Student: The target is an N-acetyltransferase from Burkholderiales: MNEHKAQDRIVHEASPTHGVFFIEREGTRVAELTYQRGPKFATIDHTWVDDAMRGTGAGRRLVDAAVAWARTEQVKLRPVCSFARAVLQRVPEYSDVL

The starting antibody Fv, numbered sequentially along each chain, is: VH: QVQLVQSGAEVKKPGSSVKVSCKASGGSIFDLPISWVRQAPGQGLEWMGWILALNEGTNYAQKFQGRVIITADESSNTAYMELNSLKSEDTAVYYCAKFLYDDETPKRFSGFTGLDIWGQGTMVTVSS VL: DIVLTQTPLSLPVSLGDQASISCRSSQSLKRSYFPLSLHWYLQKPGQSPKLLIYKVSKRFSGVPDRFSGSGSGTDFTLKISRVEAEDLGVYFCSQLTLSFETTFGAGTKLELK

Co-folded model of the target and the binder:
């Protein structure tokens, strides 16, 4: 991964009931995705991408991180967010977390 | 046009419990987060907790942890808030409310925001 | 925990006045979601609260354009350009966390002089 991608590292802060994946630049949050978690499902309820991050693929990368997490935790994703829903529906590789 | 209709007023003695119902129409409560908020006479609004039945998830305000139980019944489309070990300071109007979901495509913001639909409130009076 | 401090607690007005209500968060925010999680409600006597402004500045459906919200960081303001009789009541700000925990300000009573 080149130096440019390292600046956009995704951080995951999790609890048993909810979590957030986010990107910071210079101590300022610039993108995030949140979920509410139950035993079998996690509902993706919120996404946000700052204007400065438009066109960078930040939203897609946050969904990708949530999918990787869901696989590890053996939970299914239920997106309320239309963006996350579109990514999950259009990427065949992700059908295992639906 | 979702509507939330709550059960009627109750008079309770200290040490007892109350269970307030909140029936939804015009939409299912299964995938809607339902929040419970109370207001003592002449006082402000106090959040008690919420439920999302889809995830079997609840979250309670620290002040009510251990005394409040929030449940939902999909078949009757009804949420419930039960408050145990009642004290006189629990005298209040109890509201249920649902969150507004704002989805600003394509990627700027998508999330639950304010409480856009409120039940009519249920007065619970705790007196000896 | 976040504490929301509203000022003033009571705001006497004449009809037609401009009114301004402040909501200050105890926590300085660096996350963009928190500024967008600030909402305003109006509670008229004997009624349930009604959503007025959400995400700092967006008017809820049916809310007249004389209402506007602004702010960022820790300081937020609700303005009414020309107070009408139906605007009287108690205004609450609220903040919603990422786990849907809600904090309310203590309220500002908008009342006739």
């Amino acid at each position: 991964m080149n130096e440019h991608k390292a600046q956009d590292r995704i951080v995951h802060e999790a609890s048993p009931t909810h979590g957030v994946f986010f990107i910071e630049r210079e101590g300022t949050r610039v993108a995030e995705l949140t979920y509410q978690r139950g035993p079998k499902f996690a509902t993706i309820d919120h996404t946000w991408v700052d204007d400065a991050m438009r066109g960078t693929g930040a939203g897609r990368r946050l969904v990708d991180a949530a999918v990787a997490w869901a696989r590890t935790e053996q939970v299914k994703l239920r997106p309320v967010c239309s963006f996350a829903r579109a990514v999950l529906q259009r990427v065949p590789e992700y059908s295992d977390v639906l | 046009q979702v509507q939330l209709v709550q059960s009627g007023a109750e008079v309770k003695k200290p040490g007892s419990s109350v269970k307030v119902s909140c029936k939804a129409s015009g939409g299912s409560i299964f995938d809607l987060p339902i929040s419970w908020v109370r207001q003592a006479p002449g006082q402000g609004l106090e959040w008690m907790g919420w439920i999302l039945a889809l995830n079997e998830g609840t979250n309670y305000a620290q002040k009510f942890q251990g005394r409040v139980i929030i449940t939902a019944d999909e078949s009757s489309n009804t949420a419930y808030m039960e408050l145990n070990s009642l004290k006189s300071e629990d005298t209040a109007v109890y509201y249920c409310a649902k969150f507004l979901y704002d989805d600003e495509t394509p990627k700027r913001f998508s999330g639950f925001t304010g409480l856009d639909i409120w039940g009519q409130g249920t007065m619970v009076t705790v007196s000896s | 925990d976040i504490v929301l401090t509203q000022t003033p607690l009571s705001l006497p007005v004449s009809l037609g006045d401009q009114a301004s209500i402040s909501c200050r968060s105890s926590q300085s925010l660096k996350r963009s979601y928190f500024p967008l999680s600030l909402h305003w409600y109006l509670q008229k006597p004997g009624q349930s609260p009604k959503l007025l402004i959400y995400k700092v500045s967006k008017r809820f459906s049916g809310v007249p354009d004389r209402f506007s919200g602004s702010g960022s960081g820790t300081d937020f303001t609700l303005k009414i350009s020309r107070v009408e009789a139906e605007d009287l009541g108690v205004y609450f700000c609220s903040q919603l966390t990422l786990s849907f925990e809600t904090t309310f300000g203590a309220g500002t009573k908008l009342e006739l002089k």

Where do they meet?

Tutor: Heavy CDR-H3 lies along the target's Asp45 to Val49 strand and reaches its Val80 to Phe83 stretch. Heavy CDR-H2 sits by target Gln36, Thr43 and Arg78, while the light loops cover neighbouring strands. The structures are models, so every binding effect is a prediction too.

Student: Does light phenylalanine 34 to isoleucine compromise binding?

Tutor: Yes, severely, in the prediction, so the starting design remains the baseline. This CDR-L1 phenylalanine makes no lasting target contact, yet the mutant cannot be placed reliably. The contacts don't explain why.

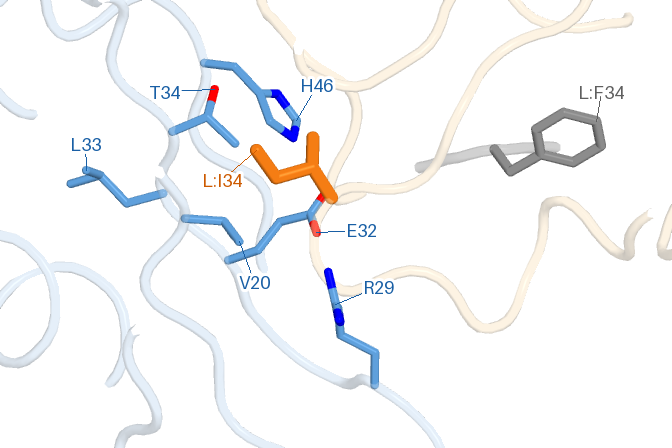
Light phenylalanine 34 to isoleucine, overlaid near target Glu32 and His46, with the old side chain gray, the new one orange and target residues blue. In every panel, a dashed line is a polar contact in that particular model; the text goes by what most predictions agree on, which may be fewer bonds.

Student: Is complex formation favoured by heavy threonine 105 to proline with light arginine 31 to lysine?

Tutor: It is predicted to be favoured, and both join the baseline. Heavy Thr105 in CDR-H3 grazes target Ser82, whereas proline makes no steady contact. Light residue 31 in CDR-L1 brushes target Arg29 either way. Heavy Tyr101 trades hydrogen bonds to the backbone of target Asp45 and Cys81 for one to that of Ser82. Proline may stiffen the loop, but neither substitution can be credited alone.

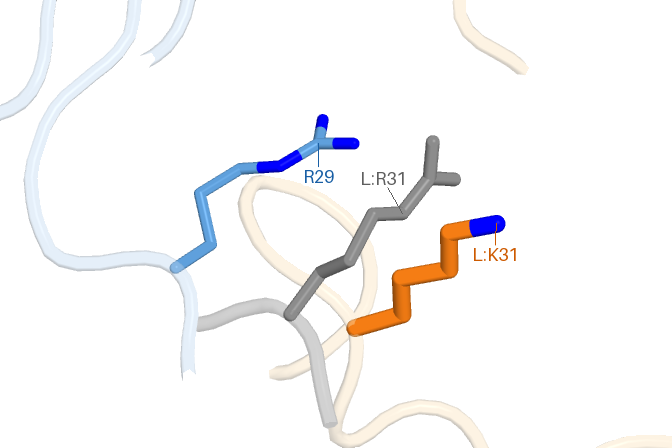
Light arginine 31 to lysine, beside target Arg29.

Student: Would light phenylalanine 100 to leucine outcompete that baseline?

Tutor: Plausibly yes, by prediction, and it is carried forward. In CDR-L3, the ring rests on target Asp45, while leucine lies against target Gln36. Heavy Tyr101 regains its bonds to the backbone of target Asp45 and Cys81, giving up the one to Ser82. Perhaps leucine fills this spot with less crowding.

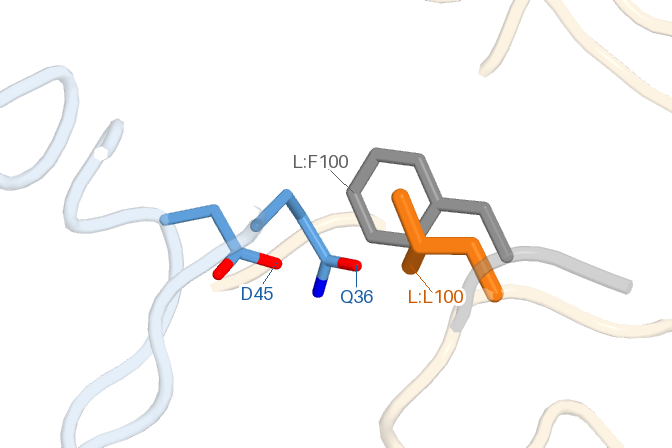
Light phenylalanine 100 to leucine, with target Gln36 and Asp45.

Student: Characterise the effect of heavy glycine 111 to tyrosine with heavy phenylalanine 112 to serine.

Tutor: Very unfavourable for predicted binding, so neither is kept. In CDR-H3, Gly111 skims target Asp45 and His46, and Phe112 leans on that aspartate. The mutant has no dependable placement. Adding a ring where space may be tight could be responsible, as could removing the ring next door.

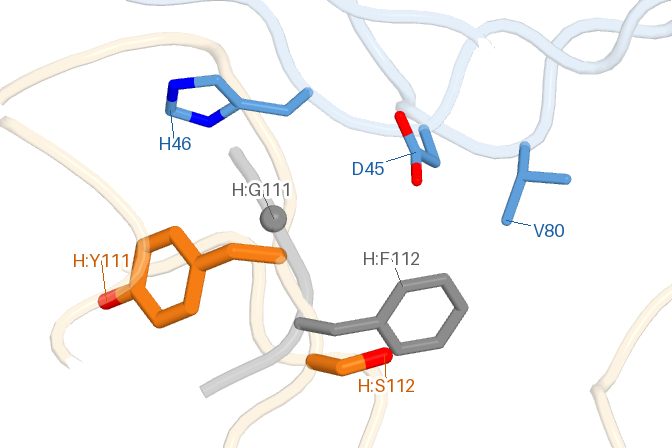
Heavy glycine 111 to tyrosine and phenylalanine 112 to serine, near target Asp45, His46 and Val80.

Student: Does heavy arginine 108 to tyrosine weaken binding?

Tutor: Yes, greatly, in the model, and the baseline stands. This CDR-H3 arginine pairs its backbone with target Val49 and forms a salt bridge with Asp51, despite the like charge of target Arg54 nearby. With tyrosine the antibody shifts, putting that residue against target Arg29 and Glu32. Heavy Phe109 comes off target His46 and Trp48, so the damage seems to spread along the loop.

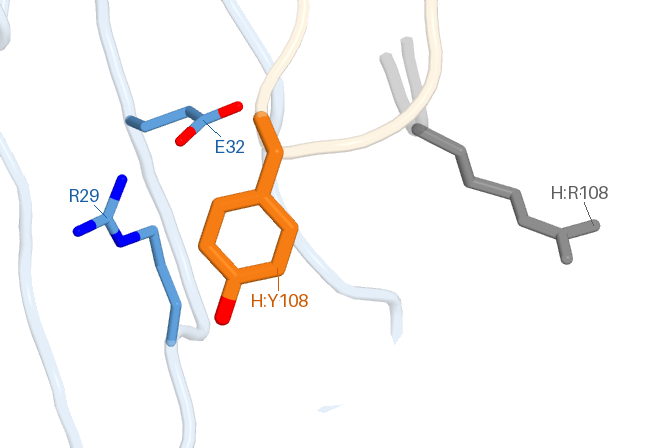
Heavy arginine 108 to tyrosine, overlaid beside target Arg29 and Glu32.

Student: Do heavy lysine 107 to glycine and heavy serine 110 to alanine favour or disfavour the complex?

Tutor: They favour it, as computed, and both enter the baseline. Lys107 only grazes target Val49; glycine grazes that and Phe83. Ala110, like serine, bonds through its backbone to target His46 and Thr47 and touches Cys81, so the hydroxyl looks dispensable. Heavy Tyr101 also gains packing on target Cys81. Glycine may ease the CDR-H3 turn, though the two effects cannot be separated.

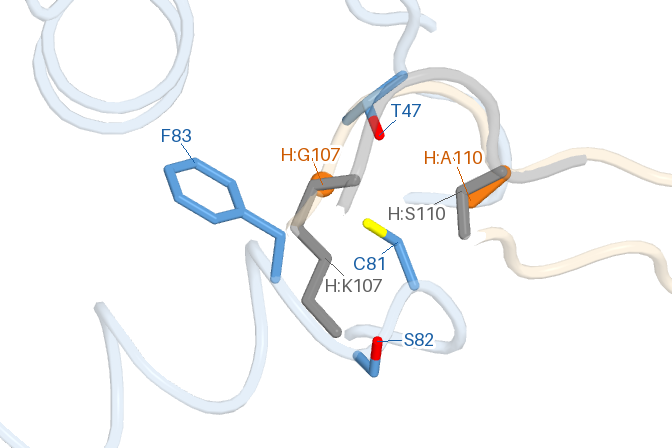
Heavy serine 110 to alanine and lysine 107 to glycine, with target Thr47, Cys81 and Phe83.

Student: Would heavy asparagine 55 to glutamate beat the baseline?

Tutor: No, it is expected to lose, and it is dropped. In CDR-H2, asparagine hydrogen-bonds to target Thr43 and the Gln36 backbone, and touches Gly38 and Phe41. Glutamate keeps the Thr43 bond and adds a salt bridge to target Arg78, but loses Gln36 and Gly38. The bridge may not repay the cost of partly burying a charge.

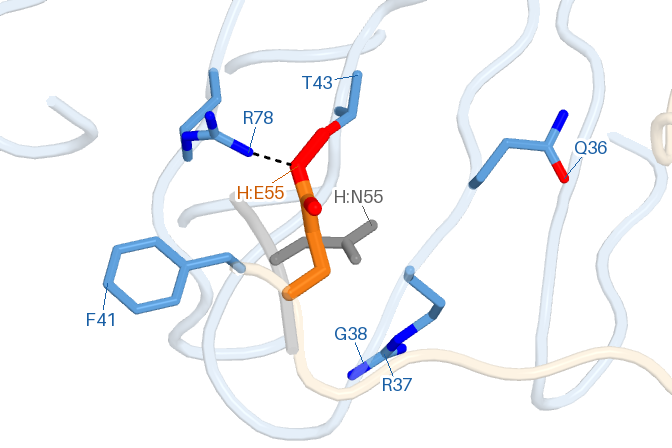
Heavy asparagine 55 to glutamate, with target Gln36, Phe41, Thr43 and Arg78.

Student: What is the effect of heavy asparagine 55 to isoleucine?

Tutor: Favourable: predicted binding improves, making this the baseline. Isoleucine gives up asparagine's hydrogen bonds but nestles against target Gln36, Arg37, Gly38, Phe41, Ala42 and Thr43. Heavy Leu54 gains a backbone bond to target Arg78, and heavy Glu56 meets target Phe41. This niche seems to reward nonpolar filling over polar pairing.

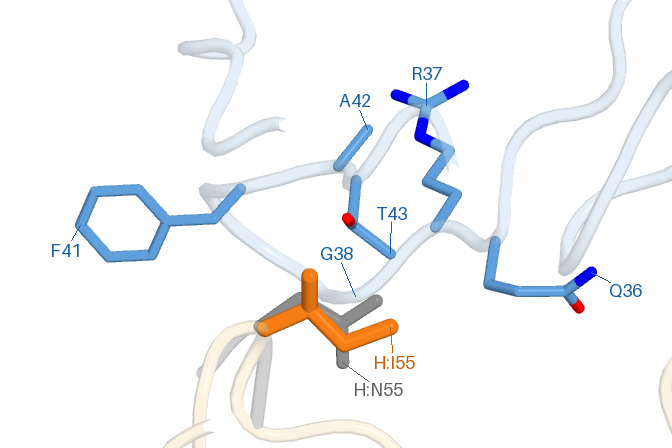
Heavy asparagine 55 to isoleucine, among target Gln36, Gly38, Phe41 and Thr43.

Student: Is binding compromised by heavy arginine 108 to tyrosine with light leucine 100 to threonine?

Tutor: Yes, it is predicted to weaken, so neither stays. This time tyrosine preserves arginine's backbone bond to target Val49 and its packing on Arg54. Threonine only brushes target Gln36, where leucine packs, and light Leu98 loses target Thr34. Thinner light-chain packing could contribute, but tyrosine has also fared badly alone.

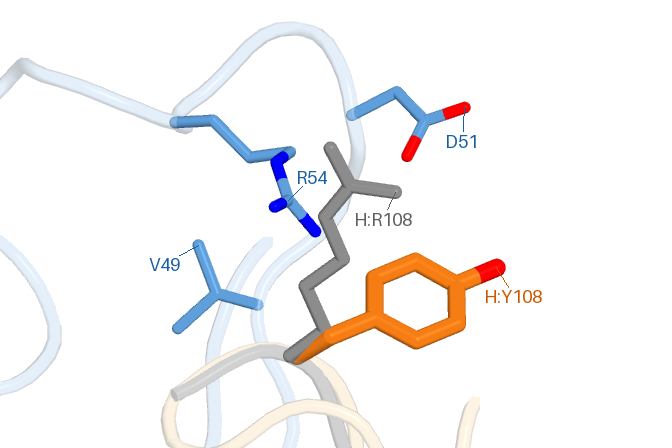
Heavy arginine 108 to tyrosine, near target Val49, Asp51 and Arg54.

Student: On the present baseline, does light phenylalanine 34 to isoleucine favour complex formation?

Tutor: Predicted formation is essentially unaffected, and phenylalanine stays. It has no steady target contact, while isoleucine grazes target Glu32 and His46. The same substitution is very costly in the starting design, so its effect apparently depends on the rest of the antibody.

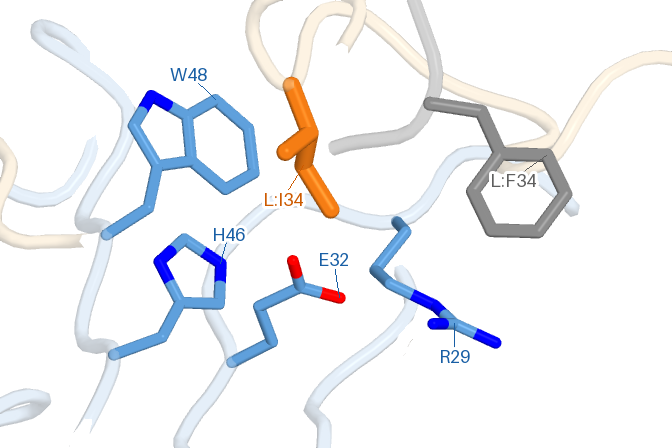
Light phenylalanine 34 to isoleucine, overlaid near target Glu32 and His46.

Student: Would heavy glycine 111 to serine outcompete the baseline?

Tutor: Plausibly not; they look evenly matched in the models, so glycine remains. Serine turns a glancing touch on target His46 into packing, without evident benefit. A small side chain fits here, so losing glycine alone probably doesn't explain the earlier result with tyrosine.

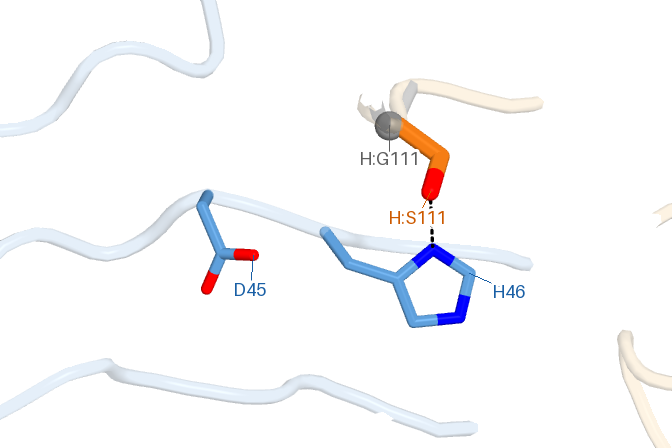
Heavy glycine 111 to serine, beside target Asp45 and His46.

Student: Characterise light leucine 98 to glycine.

Tutor: Neutral: computed binding is about the same, and the baseline holds. This CDR-L3 residue loses its packing on target Val20 and Thr34 but retains its backbone bond to Gln36. The side chain seems to add little, despite its contacts.

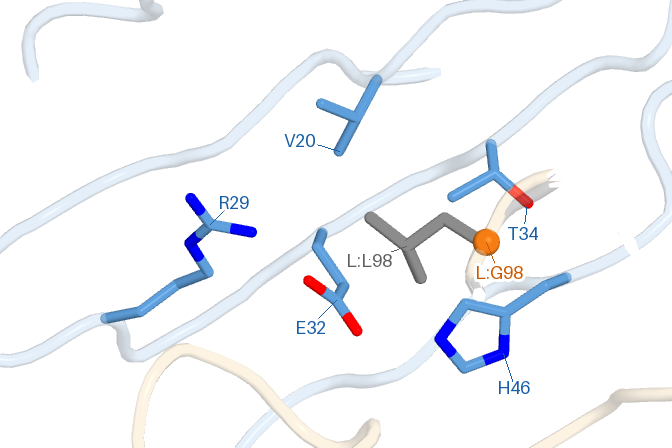
Light leucine 98 to glycine, near target Val20 and Thr34.

Student: Does heavy aspartate 103 to glycine compromise binding?

Tutor: Yes, the predicted loss is large, so aspartate stays. From CDR-H3 it hydrogen-bonds to both the backbone and side chain of target Ser82; with glycine, no reliable complex emerges. A carboxylate suits the backbone amide and hydroxyl at a helix's start, and probably anchors the loop there.

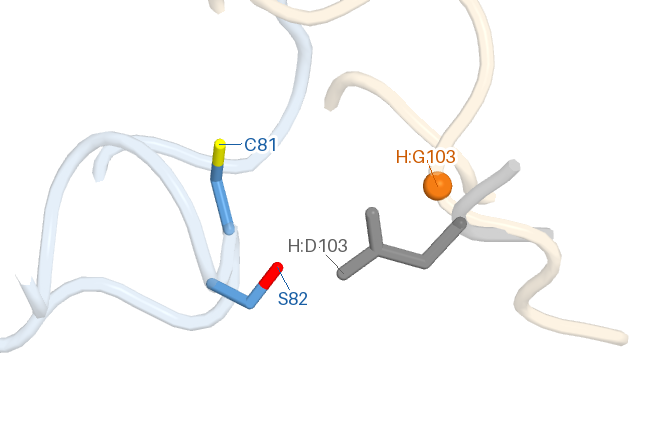
Heavy aspartate 103 to glycine, overlaid beside target Cys81 and Ser82.

Student: Is the complex favoured or disfavoured by light tyrosine 33 to glycine?

Tutor: Neither, according to the prediction, and the baseline is unchanged. The CDR-L1 ring rests on target His46, whereas glycine merely skims target Glu32 and Trp48. That aromatic contact appears expendable.

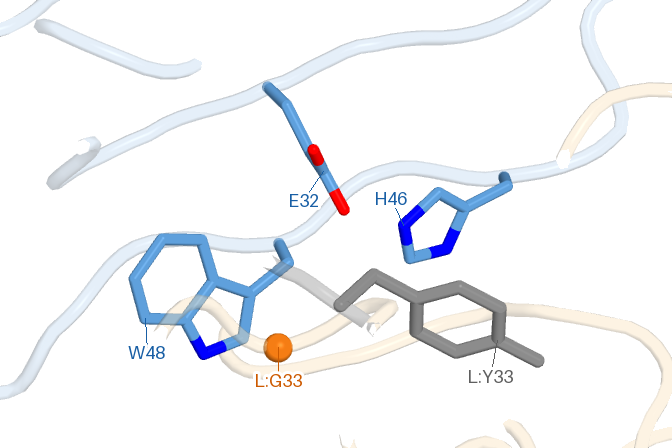
Light tyrosine 33 to glycine, with target Glu32, His46 and Trp48.

Student: Would heavy aspartate 103 to tyrosine with light tyrosine 33 to isoleucine outcompete the baseline?

Tutor: No, it is expected to lose badly, and both are discarded. Heavy Tyr103 touches target Ser82 without aspartate's hydrogen bonds, and heavy Tyr101 loses its bonds to target Asp45 and Cys81. Light Ile33 leaves target His46 and just grazes Glu32. Since light 33 tolerates glycine and heavy 103 does not, losing aspartate is the likelier cause.

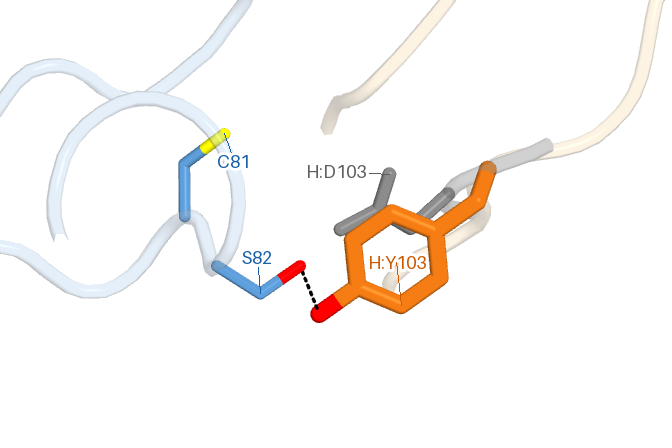
Heavy aspartate 103 to tyrosine, beside target Cys81 and Ser82.

Student: How do heavy alanine 110 to serine and light tyrosine 33 to proline affect binding?

Tutor: Predicted binding is roughly unaltered, so neither is adopted. Serine keeps alanine's backbone bonds to target His46 and Thr47, while proline packs on target Glu32 instead of His46. Heavy Asp103 loses its bond to the target Ser82 backbone but keeps the side-chain one, which may suffice.

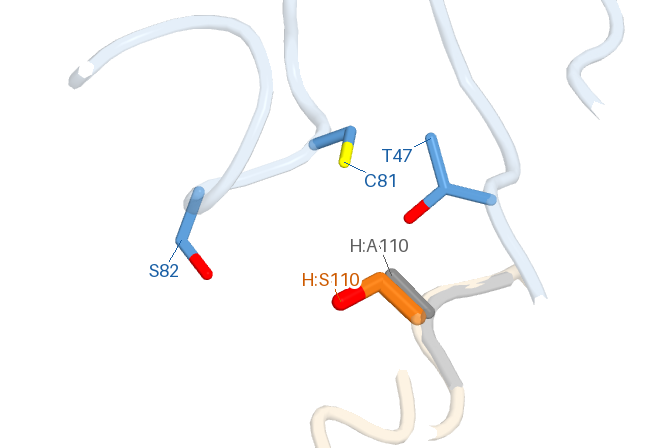
Heavy alanine 110 to serine, with target Thr47, Cys81 and Ser82.

Student: Which design is best overall?

Tutor: The one with heavy Ile55, Pro105, Gly107 and Ala110, and light Lys31 and Leu100. It is predicted to bind far better than the start, with a confidently modelled interface: VH: QVQLVQSGAEVKKPGSSVKVSCKASGGSIFDLPISWVRQAPGQGLEWMGWILALIEGTNYAQKFQGRVIITADESSNTAYMELNSLKSEDTAVYYCAKFLYDDEPPGRFAGFTGLDIWGQGTMVTVSS VL: DIVLTQTPLSLPVSLGDQASISCRSSQSLKKSYFPLSLHWYLQKPGQSPKLLIYKVSKRFSGVPDRFSGSGSGTDFTLKISRVEAEDLGVYFCSQLTLSLETTFGAGTKLELK

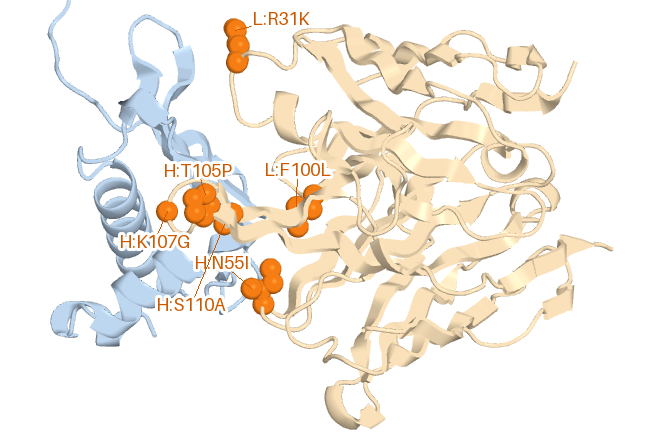
The whole final complex, with the target pale blue, the antibody pale orange and side chains that differ from the start as orange spheres.

Student: What does this target want from a binder?

Tutor: The predictions favour a CDR-H3 that pairs its backbone with target Thr47 and Val49, with arginine at heavy 108 and small residues at heavy 110 and 111. Heavy Asp103 should hydrogen-bond to target Ser82. Heavy Tyr101, Phe109 and Phe112 line this surface too, though none is varied alone. Nonpolar aliphatic side chains suit the area around target Gln36: isoleucine at heavy 55 and leucine at light 100. The side chains at light 33 and 98 seem to matter little.

The models argue against replacing heavy Asp103, putting glutamate at heavy 55 or tyrosine at heavy 108, and combining tyrosine at heavy 111 with serine at 112.